# Reshaping a nanobody against a DUF4440 protein

The target is a DUF4440 domain-containing protein from Actinomycetota: MGEPDRDAALLIAEQRLQEAQRNGDVAELDRLLDDRLVAIGPDGTRFSKADDLEGYRSGGSVVDELTQESLESLVVGTTGVTFVVCRVTGRFGGVPLTARLRYTRTWAFGADVGWRIVAAQLTVVG

The starting binder is a nanobody (VHH): QVQLVESGGGLVQAEGSLRLSCLVSGDTFSSAILGWYRQAPGKQREFVARINPDGDTNYADSVRGRFTISKDNSKKTLYLQMGSLQPEDTAVYYCRLNYGESYWGQGTQVTVSS

Co-folded model of the target and the binder:
């Protein structure tokens, strides 16, 4: 896969993730998240893949609206990074959230599984 | 197999009211996240309201204070009480059930005349 094709594949993976979040699609999230995921929420709280999936399964995490405002990407070998700004309305960590968020997501490419998220950082920007 | 059937749509004058219902089959109703979405012609589907199993609710800003989501677990029915309707509320309204996976109804048309 050439470099432009890797960039396009990463953007597609990011859209799959956002749609899975909109739908609370735990099976698709399970496919897109690496078992070793470390994610840092807007308040600095660390959470794992298991925490994230349980949030969606239990209703502690609910995405009512998610509107992407920007998306940029970077691919270096088998590492991808997506930089997203979005507006989100929902419930996270069991509490209501309406915010404009900036995400950095680090993805790893595997021959058998495609792109999976290994790290994420979320920041409220307004 | 989960099936959702919306009803209660129709034509109403501005400032009027409607109550939408969504009848849900299957055993997951009381444990599921339930919601209403709507789609106007040429626009993307947008969030209207959501109710969690614990009763927690959320509303889109455009409907907050005018619409009320509720449910009856014994009847497996989700409701949307819509008040102070305006022409911009005209859309097909869809109910949604999420229990690790999302299921959608076929929609019911609401048309608000000026």
């Amino acid at each position: 896969m050439g470099e432009p094709d890797r960039d396009a594949a990463l953007l597609i993976a990011e859209q799959r993730l956002q749609e899975a979040q909109r739908n609370g699609d735990v099976a698709e999230l399970d496919r897109l998240l690496d078992d070793r995921l470390v994610a840092i929420g807007p308040d600095g709280t660390r959470f794992s893949k298991a925490d994230d999936l349980e949030g969606y399964r239990s209703g502690g995490s609910v995405v009512d609206e998610l509107t992407q405002e920007s998306l940029e990407s970077l691919v270096v070998g088998t590492t991808g990074v997506t930089f997203v700004v979005c507006r989100v309305t929902g419930r996270f960590g069991g509490v209501p959230l309406t915010a404009r968020l900036r995400y950095t997501r680090t993805w790893a490419f595997g021959a058998d599984v495609g792109w999976r998220i290994v790290a994420a950082q979320l920041t409220v920007v307004g | 197999q989960v099936q959702l059937v919306e009803s209660g749509g129709g034509l109403v004058q501005a400032e009027g009211s409607l109550r939408l219902s969504c009848l849900v089959s299957g055993d997951t109703f009381s444990s599921a996240i339930l919601g209403w979405y709507r789609q106007a012609p040429g626009k993307q589907r947008e969030f209207v309201a959501r109710i969690n199993p614990d009763g927690d609710t959320n509303y889109a800003d455009s409907v907050r204070g005018r619409f009320t989501i509720s449910k009856d677990n014994s009847k497996k029915t989700l409701y949307l009480q819509m008040g102070s309707l305006q022409p911009e509320d005209t859309a097909v309204y869809y109910c949604r059930l999420n229990y690790g996976e999302s299921y959608w109804g076929q929609g019911t048309q609401v048309t608000v005349s000026s």

Residues are numbered sequentially along each chain, not by an antibody scheme. All structures and outcomes here come from comparing computed models, not from measurement.

The site has two neighboring patches. On the strand patch, the binder's Ile33, Phe47 and Arg50 lie against the target's Val62, Asp64 and Glu65, with Arg50 forming a salt bridge to Asp64. The binder's Asp54 and Asp56 pair with the target's Arg91, and its Asn52 reaches the target's loop residue Gly59. On the helix-and-loop patch, CDR3 hydrogen-bonds to the target's backbone at Arg22, Asn23, Gly24 and Val26.

Each round makes several swaps in the binder and is compared with the template, meaning the best design so far.

## Round 1: p.Asn98Arg and p.Ser102Asn

How does a binder with p.Asn98Arg and p.Ser102Asn compare with the template? It probably outperforms it, and becomes the new template.

In CDR3, Asn98 hydrogen-bonds to the target's backbone at Asn23 and Gly24. The longer Arg98 instead bonds to the backbone of Arg22 and Val63, rests against Asn23 and forms a salt bridge with Asp64. Asn102 trades serine's backbone hydrogen bond for packing on the target's Asn23.

The framework also gains contacts: Tyr37 bonds to the target's Asp64 backbone and Phe47 meets its Thr89. The binder's Gly100 loses its bond to Val26, and Ile33 leaves Gly59. Arginine's linking of the patches may explain the gain, though neither swap is tested alone.

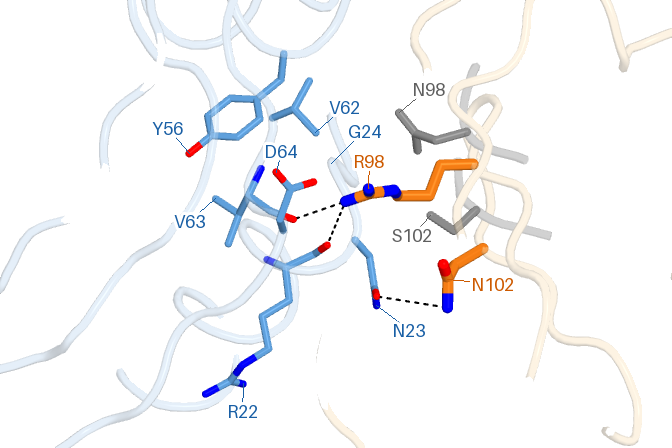
The p.Asn98Arg and p.Ser102Asn swaps, old side chains gray and new ones orange, with target residues including Arg22, Asn23, Val63 and Asp64 in blue. Dashes in these pictures mark polar contacts in a single prediction; some don't hold up in repeat predictions, and the text doesn't count them.

## Round 2: p.Arg50Leu and p.Asn58Asp

What happens to binding with p.Arg50Leu and p.Asn58Asp? It likely drops sharply.

Both CDR2 residues engage the target's Asp64, Arg50 through a salt bridge and Asn58 through a hydrogen bond. Removing a positive charge and adding a negative one beside that acid plausibly hurts. The variant has no reliable docked position, so its new contacts are unknown.

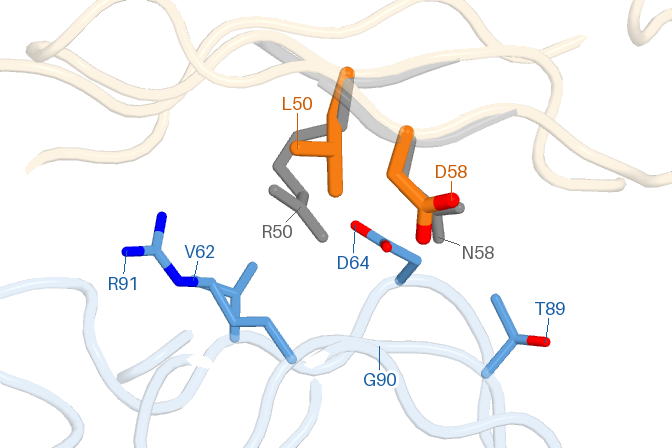
The p.Arg50Leu and p.Asn58Asp swaps, overlaid on the template's pose near the target's Val62, Asp64 and Arg91.

## Round 3: p.Arg50Met, p.Asn52Asp and p.Arg98Leu

Would p.Arg50Met, p.Asn52Asp and p.Arg98Leu make the binder better? Probably not; it looks far worse.

Methionine and leucine can pack, but cannot replace the arginines' salt bridges to the target's Asp64. Asp52 also lacks the amide with which Asn52 may donate its hydrogen bond to the target's Gly59 backbone. No dependable pose emerges.

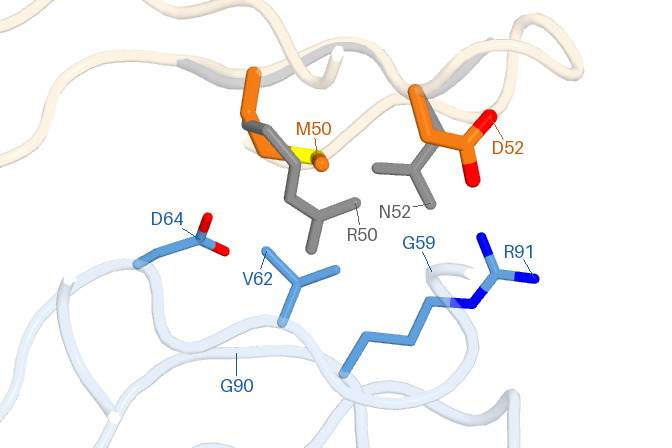
The p.Arg50Met and p.Asn52Asp swaps, overlaid on the template's pose near the target's Gly59, Val62 and Asp64.

## Round 4: p.Asp56Ala and p.Asn58Asp

Say we introduce p.Asp56Ala and p.Asn58Asp: gain, loss or no real change? A predicted gain, and both swaps join the template.

Ala56 only grazes the target's Arg91, giving up aspartate's salt bridge, and the binder's Asp54 loses its bridge too. Asp58 takes over, leaving asparagine's hydrogen bond to Asp64 to pair with Arg91 and lie against the target's Pro96. The binder's Phe47 adds a backbone hydrogen bond with Glu65.

One well-placed acid may serve Arg91 better than the earlier arrangement. Since Asp58 is tolerated here, suspicion for round 2 shifts toward the loss of Arg50.

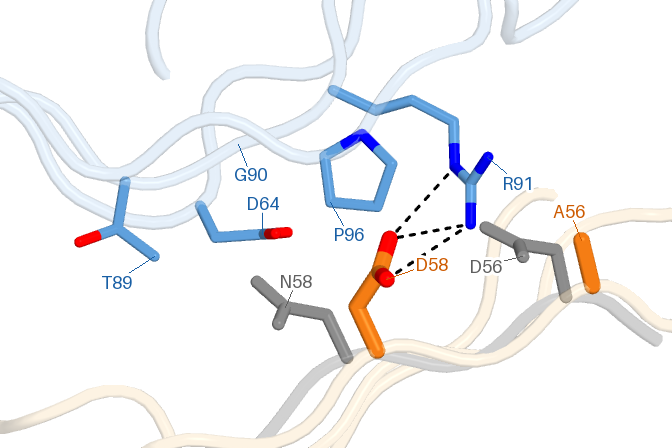
The p.Asn58Asp and p.Asp56Ala swaps with the target's Asp64, Arg91 and Pro96.

## Round 5: p.Arg50Ser, p.Ala56Tyr and p.Asp58His

How do p.Arg50Ser, p.Ala56Tyr and p.Asp58His fare against the template? They probably underperform it by a wide margin.

Ser50 is short and uncharged, His58 offers the target's Arg91 no negative partner, and Tyr56 adds bulk nearby. Stripping CDR2 of its salt bridges may be why the placement becomes uncertain.

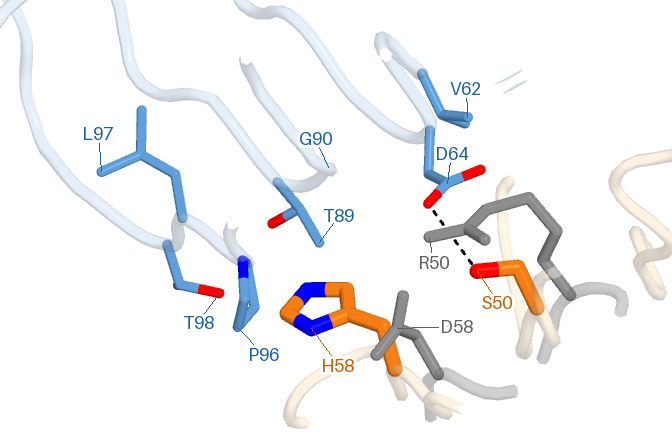
The p.Asp58His and p.Arg50Ser swaps with the target's Val62, Asp64 and Pro96.

## Round 6: p.Asp58Ser and p.Gly100His

What do p.Asp58Ser and p.Gly100His do to binding? It likely falls steeply, with no trustworthy pose.

Serine cannot keep Asp58's charge pairing with the target's Arg91. In CDR3, Gly100 merely brushes the target's Asp25, but a ring there could crowd the loop or change its turn. Either swap could be responsible.

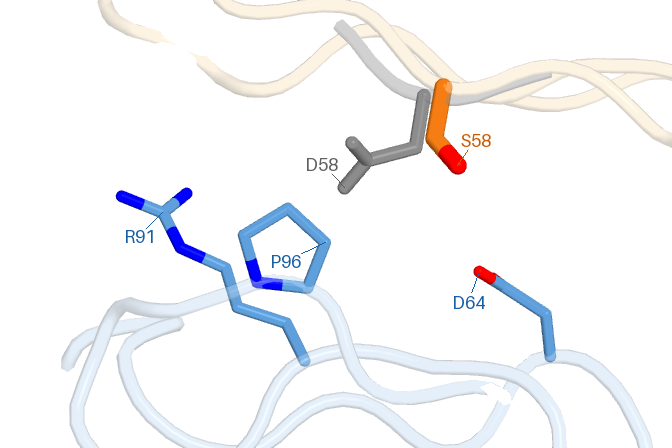
The p.Asp58Ser swap with the target's Asp64, Arg91 and Pro96.

## Round 7: p.Asp58Tyr and p.Arg98Asn

Would p.Asp58Tyr and p.Arg98Asn improve the binder? Probably not; it looks much worse, and its docking is unresolved.

Asn98 is workable in the starting design, but returning to it gives up the salt bridge to the target's Asp64 just as Tyr58 gives up the one to Arg91. The combined loss may be too much.

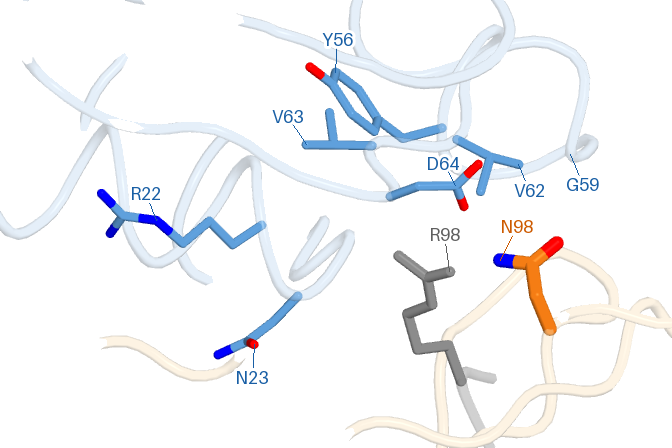
The p.Arg98Asn swap with the target's Arg22, Asn23, Val63 and Asp64.

## Round 8: p.Ile33Asn, p.Asn52Arg and p.Gly100Asn

Suppose we make p.Ile33Asn, p.Asn52Arg and p.Gly100Asn: gain, loss or neither? A large predicted loss.

In CDR1, Ile33 makes a hydrophobic contact with the target's Val62, for which polar asparagine is poorly suited. Arg52 puts a long, charged chain where a compact amide meets the target's Gly59, and Asn100 may restrict CDR3. Without a credible pose, these remain possibilities.

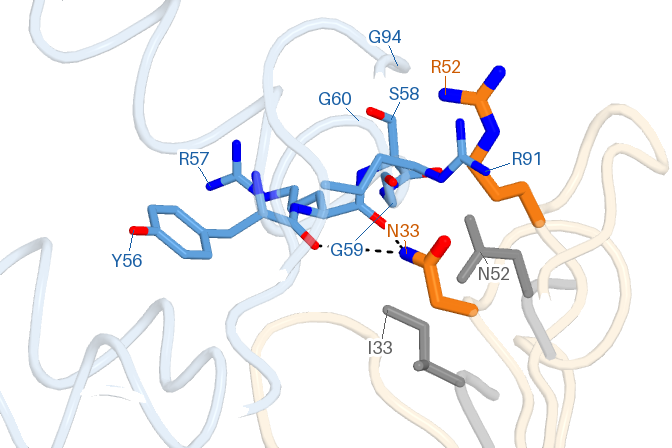
The p.Ile33Asn and p.Asn52Arg swaps with the target's Ser58, Gly59 and Arg91.

## Round 9: p.Arg50Asn and p.Arg98Ser

How does the p.Arg50Asn and p.Arg98Ser variant compare with the template? It probably falls far short, and finds no convincing position.

Both replacements can hydrogen-bond, but they are short and neutral. Polarity alone seems a poor substitute for the arginines' reach and charge at the target's Asp64.

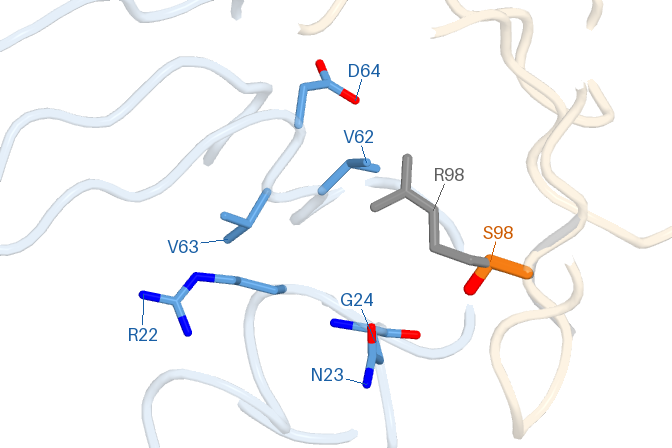
The p.Arg98Ser swap, overlaid on the template's pose near the target's Arg22, Val63 and Asp64.

## Round 10: p.Arg96Glu and p.Arg98Leu

Where does binding go with p.Arg96Glu and p.Arg98Leu? Likely far down, with the pose in doubt.

The binder's Arg96 hydrogen-bonds to the target's Asn23 and the backbone of Arg22. Glutamate reverses its charge and cannot donate such bonds, while Leu98 has no polar group. CDR3 probably loses its hold on the helix.

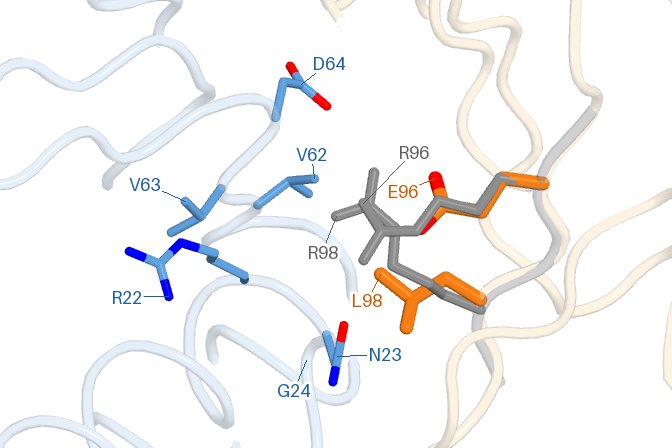
The p.Arg98Leu and p.Arg96Glu swaps, overlaid on the template's pose near the target's Arg22, Asn23 and Asp64.

## Round 11: p.Asn52Ser, p.Ala56Val and p.Gly100Phe

Do p.Asn52Ser, p.Ala56Val and p.Gly100Phe make a better binder? Probably not; it looks far worse and cannot be placed reliably.

Ser52 may be too short to reach the target's Gly59, while Val56 and Phe100 enlarge residues that hardly meet the target. The known contacts do not readily explain so large a drop.

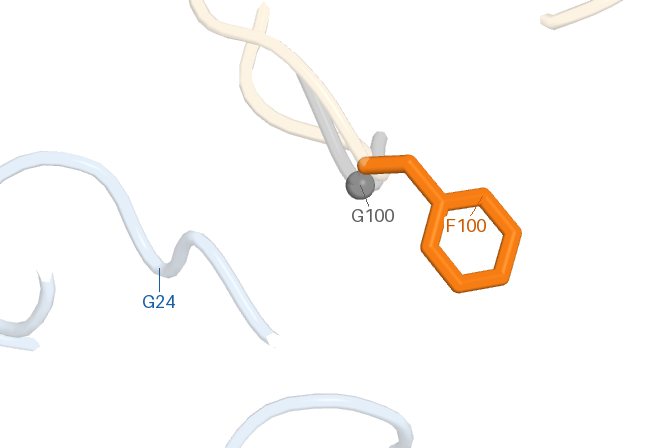
The p.Gly100Phe swap, overlaid on the template's pose beside the target's Gly24.

## Round 12: p.Arg50Phe and p.Arg98Lys

Say we try p.Arg50Phe and p.Arg98Lys: gain, loss or little change? A heavy predicted loss, without a settled pose.

Phe50 might cover the target's Val62 but cannot neutralize Asp64. Lys98 keeps the charge, though not arginine's broad hydrogen-bonding head. Because Arg50 changes too, lysine's own effect is unknown.

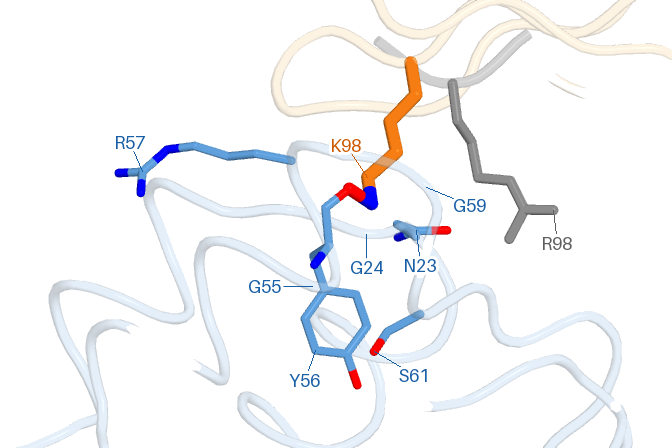
The p.Arg98Lys swap with the target's Asn23, Gly24, Tyr56 and Gly59.

## Round 13: p.Ile33Lys, p.Ala56Leu and p.Asp58Ala

How do p.Ile33Lys, p.Ala56Leu and p.Asp58Ala measure up to the template? They probably do far worse.

Lys33 brings charge to the hydrophobic contact with the target's Val62. Leu56 and Ala58 leave nonpolar side chains facing the target's Arg91. Either mismatch could account for the uncertain docking.

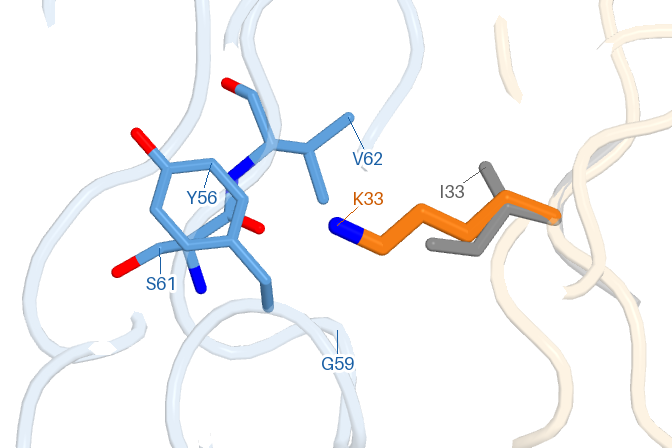
The p.Ile33Lys swap, overlaid on the template's pose near the target's Gly59 and Val62.

## Round 14: p.Arg50Tyr and p.Asn52Leu

What happens to binding with p.Arg50Tyr and p.Asn52Leu? It likely plunges, and no clear pose remains.

Tyr50 would relieve Arg50's closeness to the target's positive Arg91, but forfeits the salt bridge to Asp64, which may matter more. Leu52's side chain cannot hydrogen-bond to the target's Gly59.

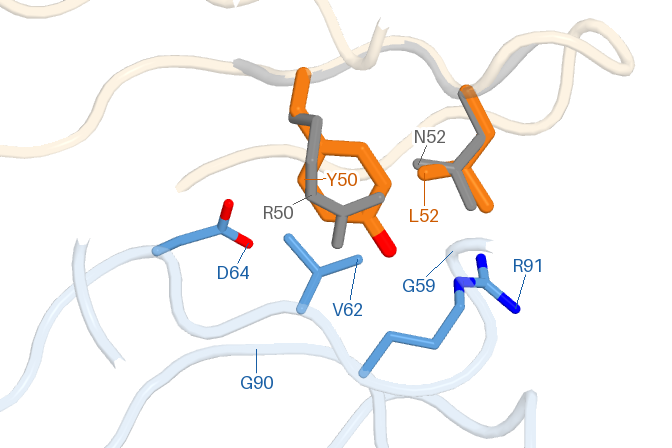
The p.Arg50Tyr and p.Asn52Leu swaps, overlaid on the template's pose near the target's Gly59, Asp64 and Arg91.

## Round 15: p.Ser31Lys, p.Asn52Asp and p.Asn102Ala

Would p.Ser31Lys, p.Asn52Asp and p.Asn102Ala help? Probably not; the binder looks much worse and lacks a dependable placement.

Ser31 in CDR1 has no lasting target contact to lose. Asp52 may break the bond to the target's Gly59, and Ala102 offers less surface to its Asn23. These are the likelier causes, though neither is isolated.

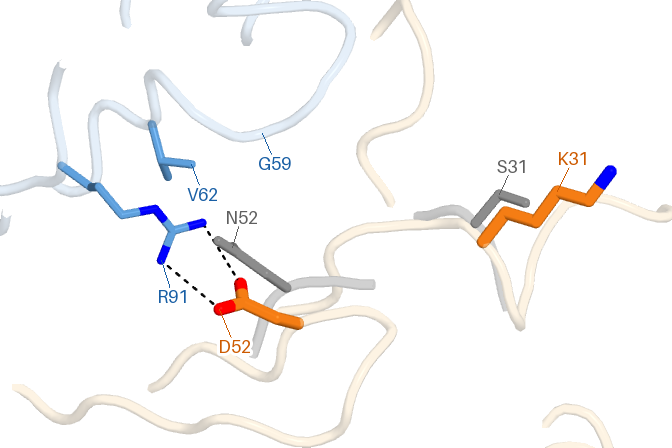
The p.Asn52Asp and p.Ser31Lys swaps with the target's Gly59, Val62 and Arg91.

## Round 16: p.Ile33Val and p.Arg96Asn

Suppose we introduce p.Ile33Val and p.Arg96Asn: gain, loss or no difference? A large predicted loss, with the docking unclear.

Val33 stays hydrophobic but offers the target's Val62 one carbon less. Asn96 can donate hydrogen bonds but may not reach the target's Arg22 and Asn23. Length could matter at either position.

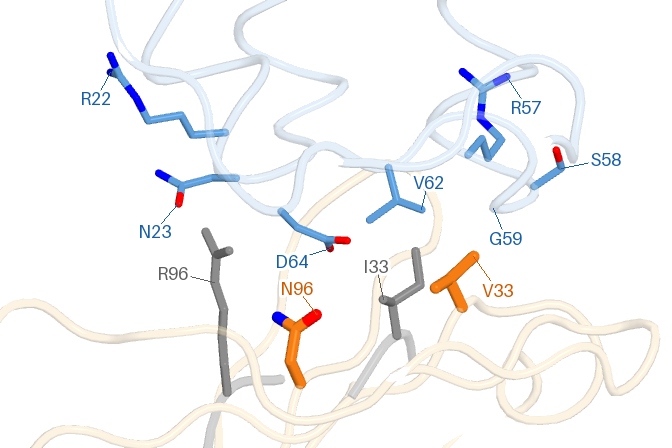
The p.Ile33Val and p.Arg96Asn swaps with the target's Arg22, Asn23 and Val62.

## Round 17: p.Thr57Val, p.Gly100Ser and p.Asn102Tyr

How do p.Thr57Val, p.Gly100Ser and p.Asn102Tyr compare with the template? They probably outperform it, and all three are carried forward.

Asn102 rests against the target's Asn23. Tyr102 keeps that contact and extends to Asp25, adding packing and a hydrogen bond, as suits a ring tipped with a hydroxyl. Val57 in CDR2 only skims the target's Arg91, as threonine does, and Ser100 loses glycine's faint touch on Asp25. The binder's Asp58 now sits near the like-charged Asp64, a possible cost.

The contacts point to tyrosine, but cannot separate it from its companions. Ser100 does show that glycine is dispensable there.

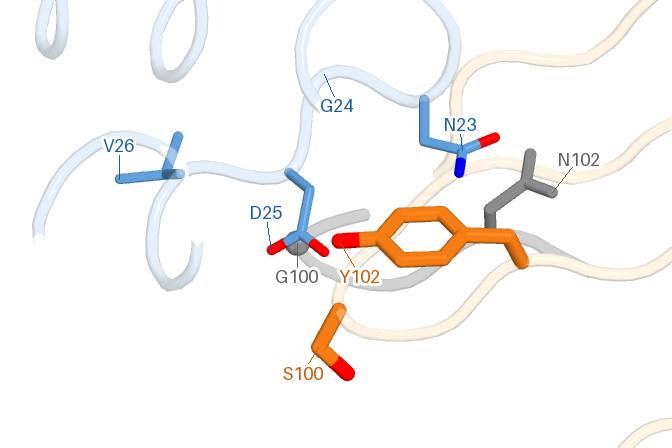
The p.Asn102Tyr and p.Gly100Ser swaps with the target's Asn23, Gly24, Asp25 and Val26.

## Round 18: p.Asp58Leu and p.Arg98Gly

What becomes of binding with p.Asp58Leu and p.Arg98Gly? It likely drops a long way, leaving no credible pose.

Leu58 would remove the repulsion with the target's Asp64, but also the salt bridge to Arg91. Gly98 has no side chain to link the patches. These losses apparently outweigh any relief.

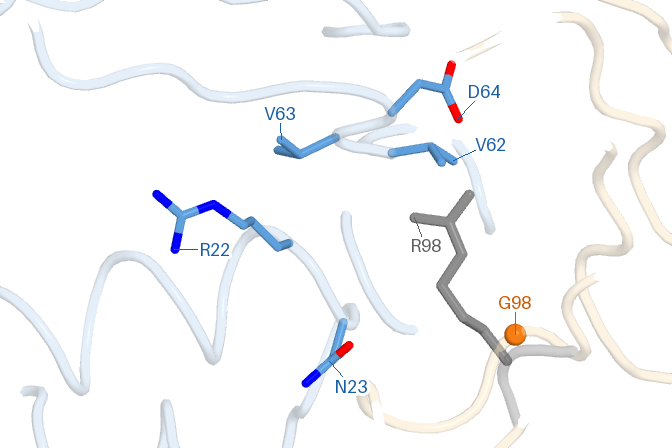
The p.Arg98Gly swap, overlaid on the template's pose near the target's Arg22, Val63 and Asp64.

## The resulting design

The best design comes from round 17 and carries p.Asp56Ala, p.Thr57Val, p.Asn58Asp, p.Asn98Arg, p.Gly100Ser and p.Ser102Tyr. It is predicted to bind far better than the start, with a confidently modelled interface.

Its sequence is: QVQLVESGGGLVQAEGSLRLSCLVSGDTFSSAILGWYRQAPGKQREFVARINPDGAVDYADSVRGRFTISKDNSKKTLYLQMGSLQPEDTAVYYCRLRYSEYYWGQGTQVTVSS

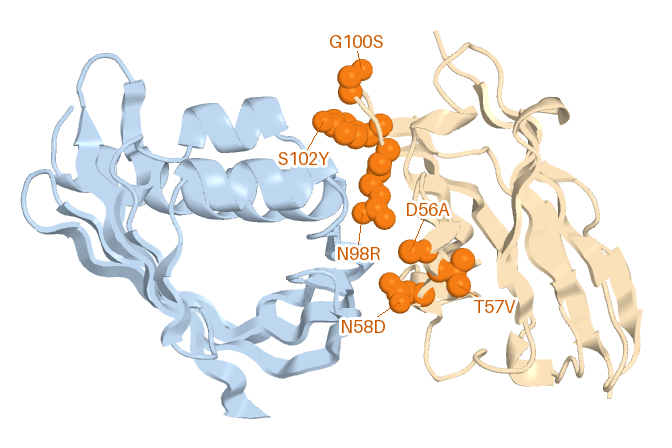
The whole final complex, target pale blue and binder pale orange, with side chains that differ from the start as orange spheres.

## What this target wants from a binder

The predictions favor matched charges on the strands: binder arginines at 50 and 98 for the target's Asp64, and an aspartate at 58 for its Arg91. At the helix they favor long hydrogen-bond donors, with the binder's Arg96 and Arg98 engaging Arg22 and Asn23, and a tyrosine at 102 extending to Asp25.

Around these, the models favor hydrophobic Ile33 against the target's Val62 and the compact amide of Asn52 at Gly59. Framework residues count too: Tyr37 meets the target's Asp64, while Phe47 covers Asp64, Glu65 and Thr89.

The predictions argue against removing the paired charges, shortening Arg96, replacing Ile33 or Asn52, or adding bulk at binder positions 56 and 100. Because swaps always come in groups, each preference is an inference from combinations.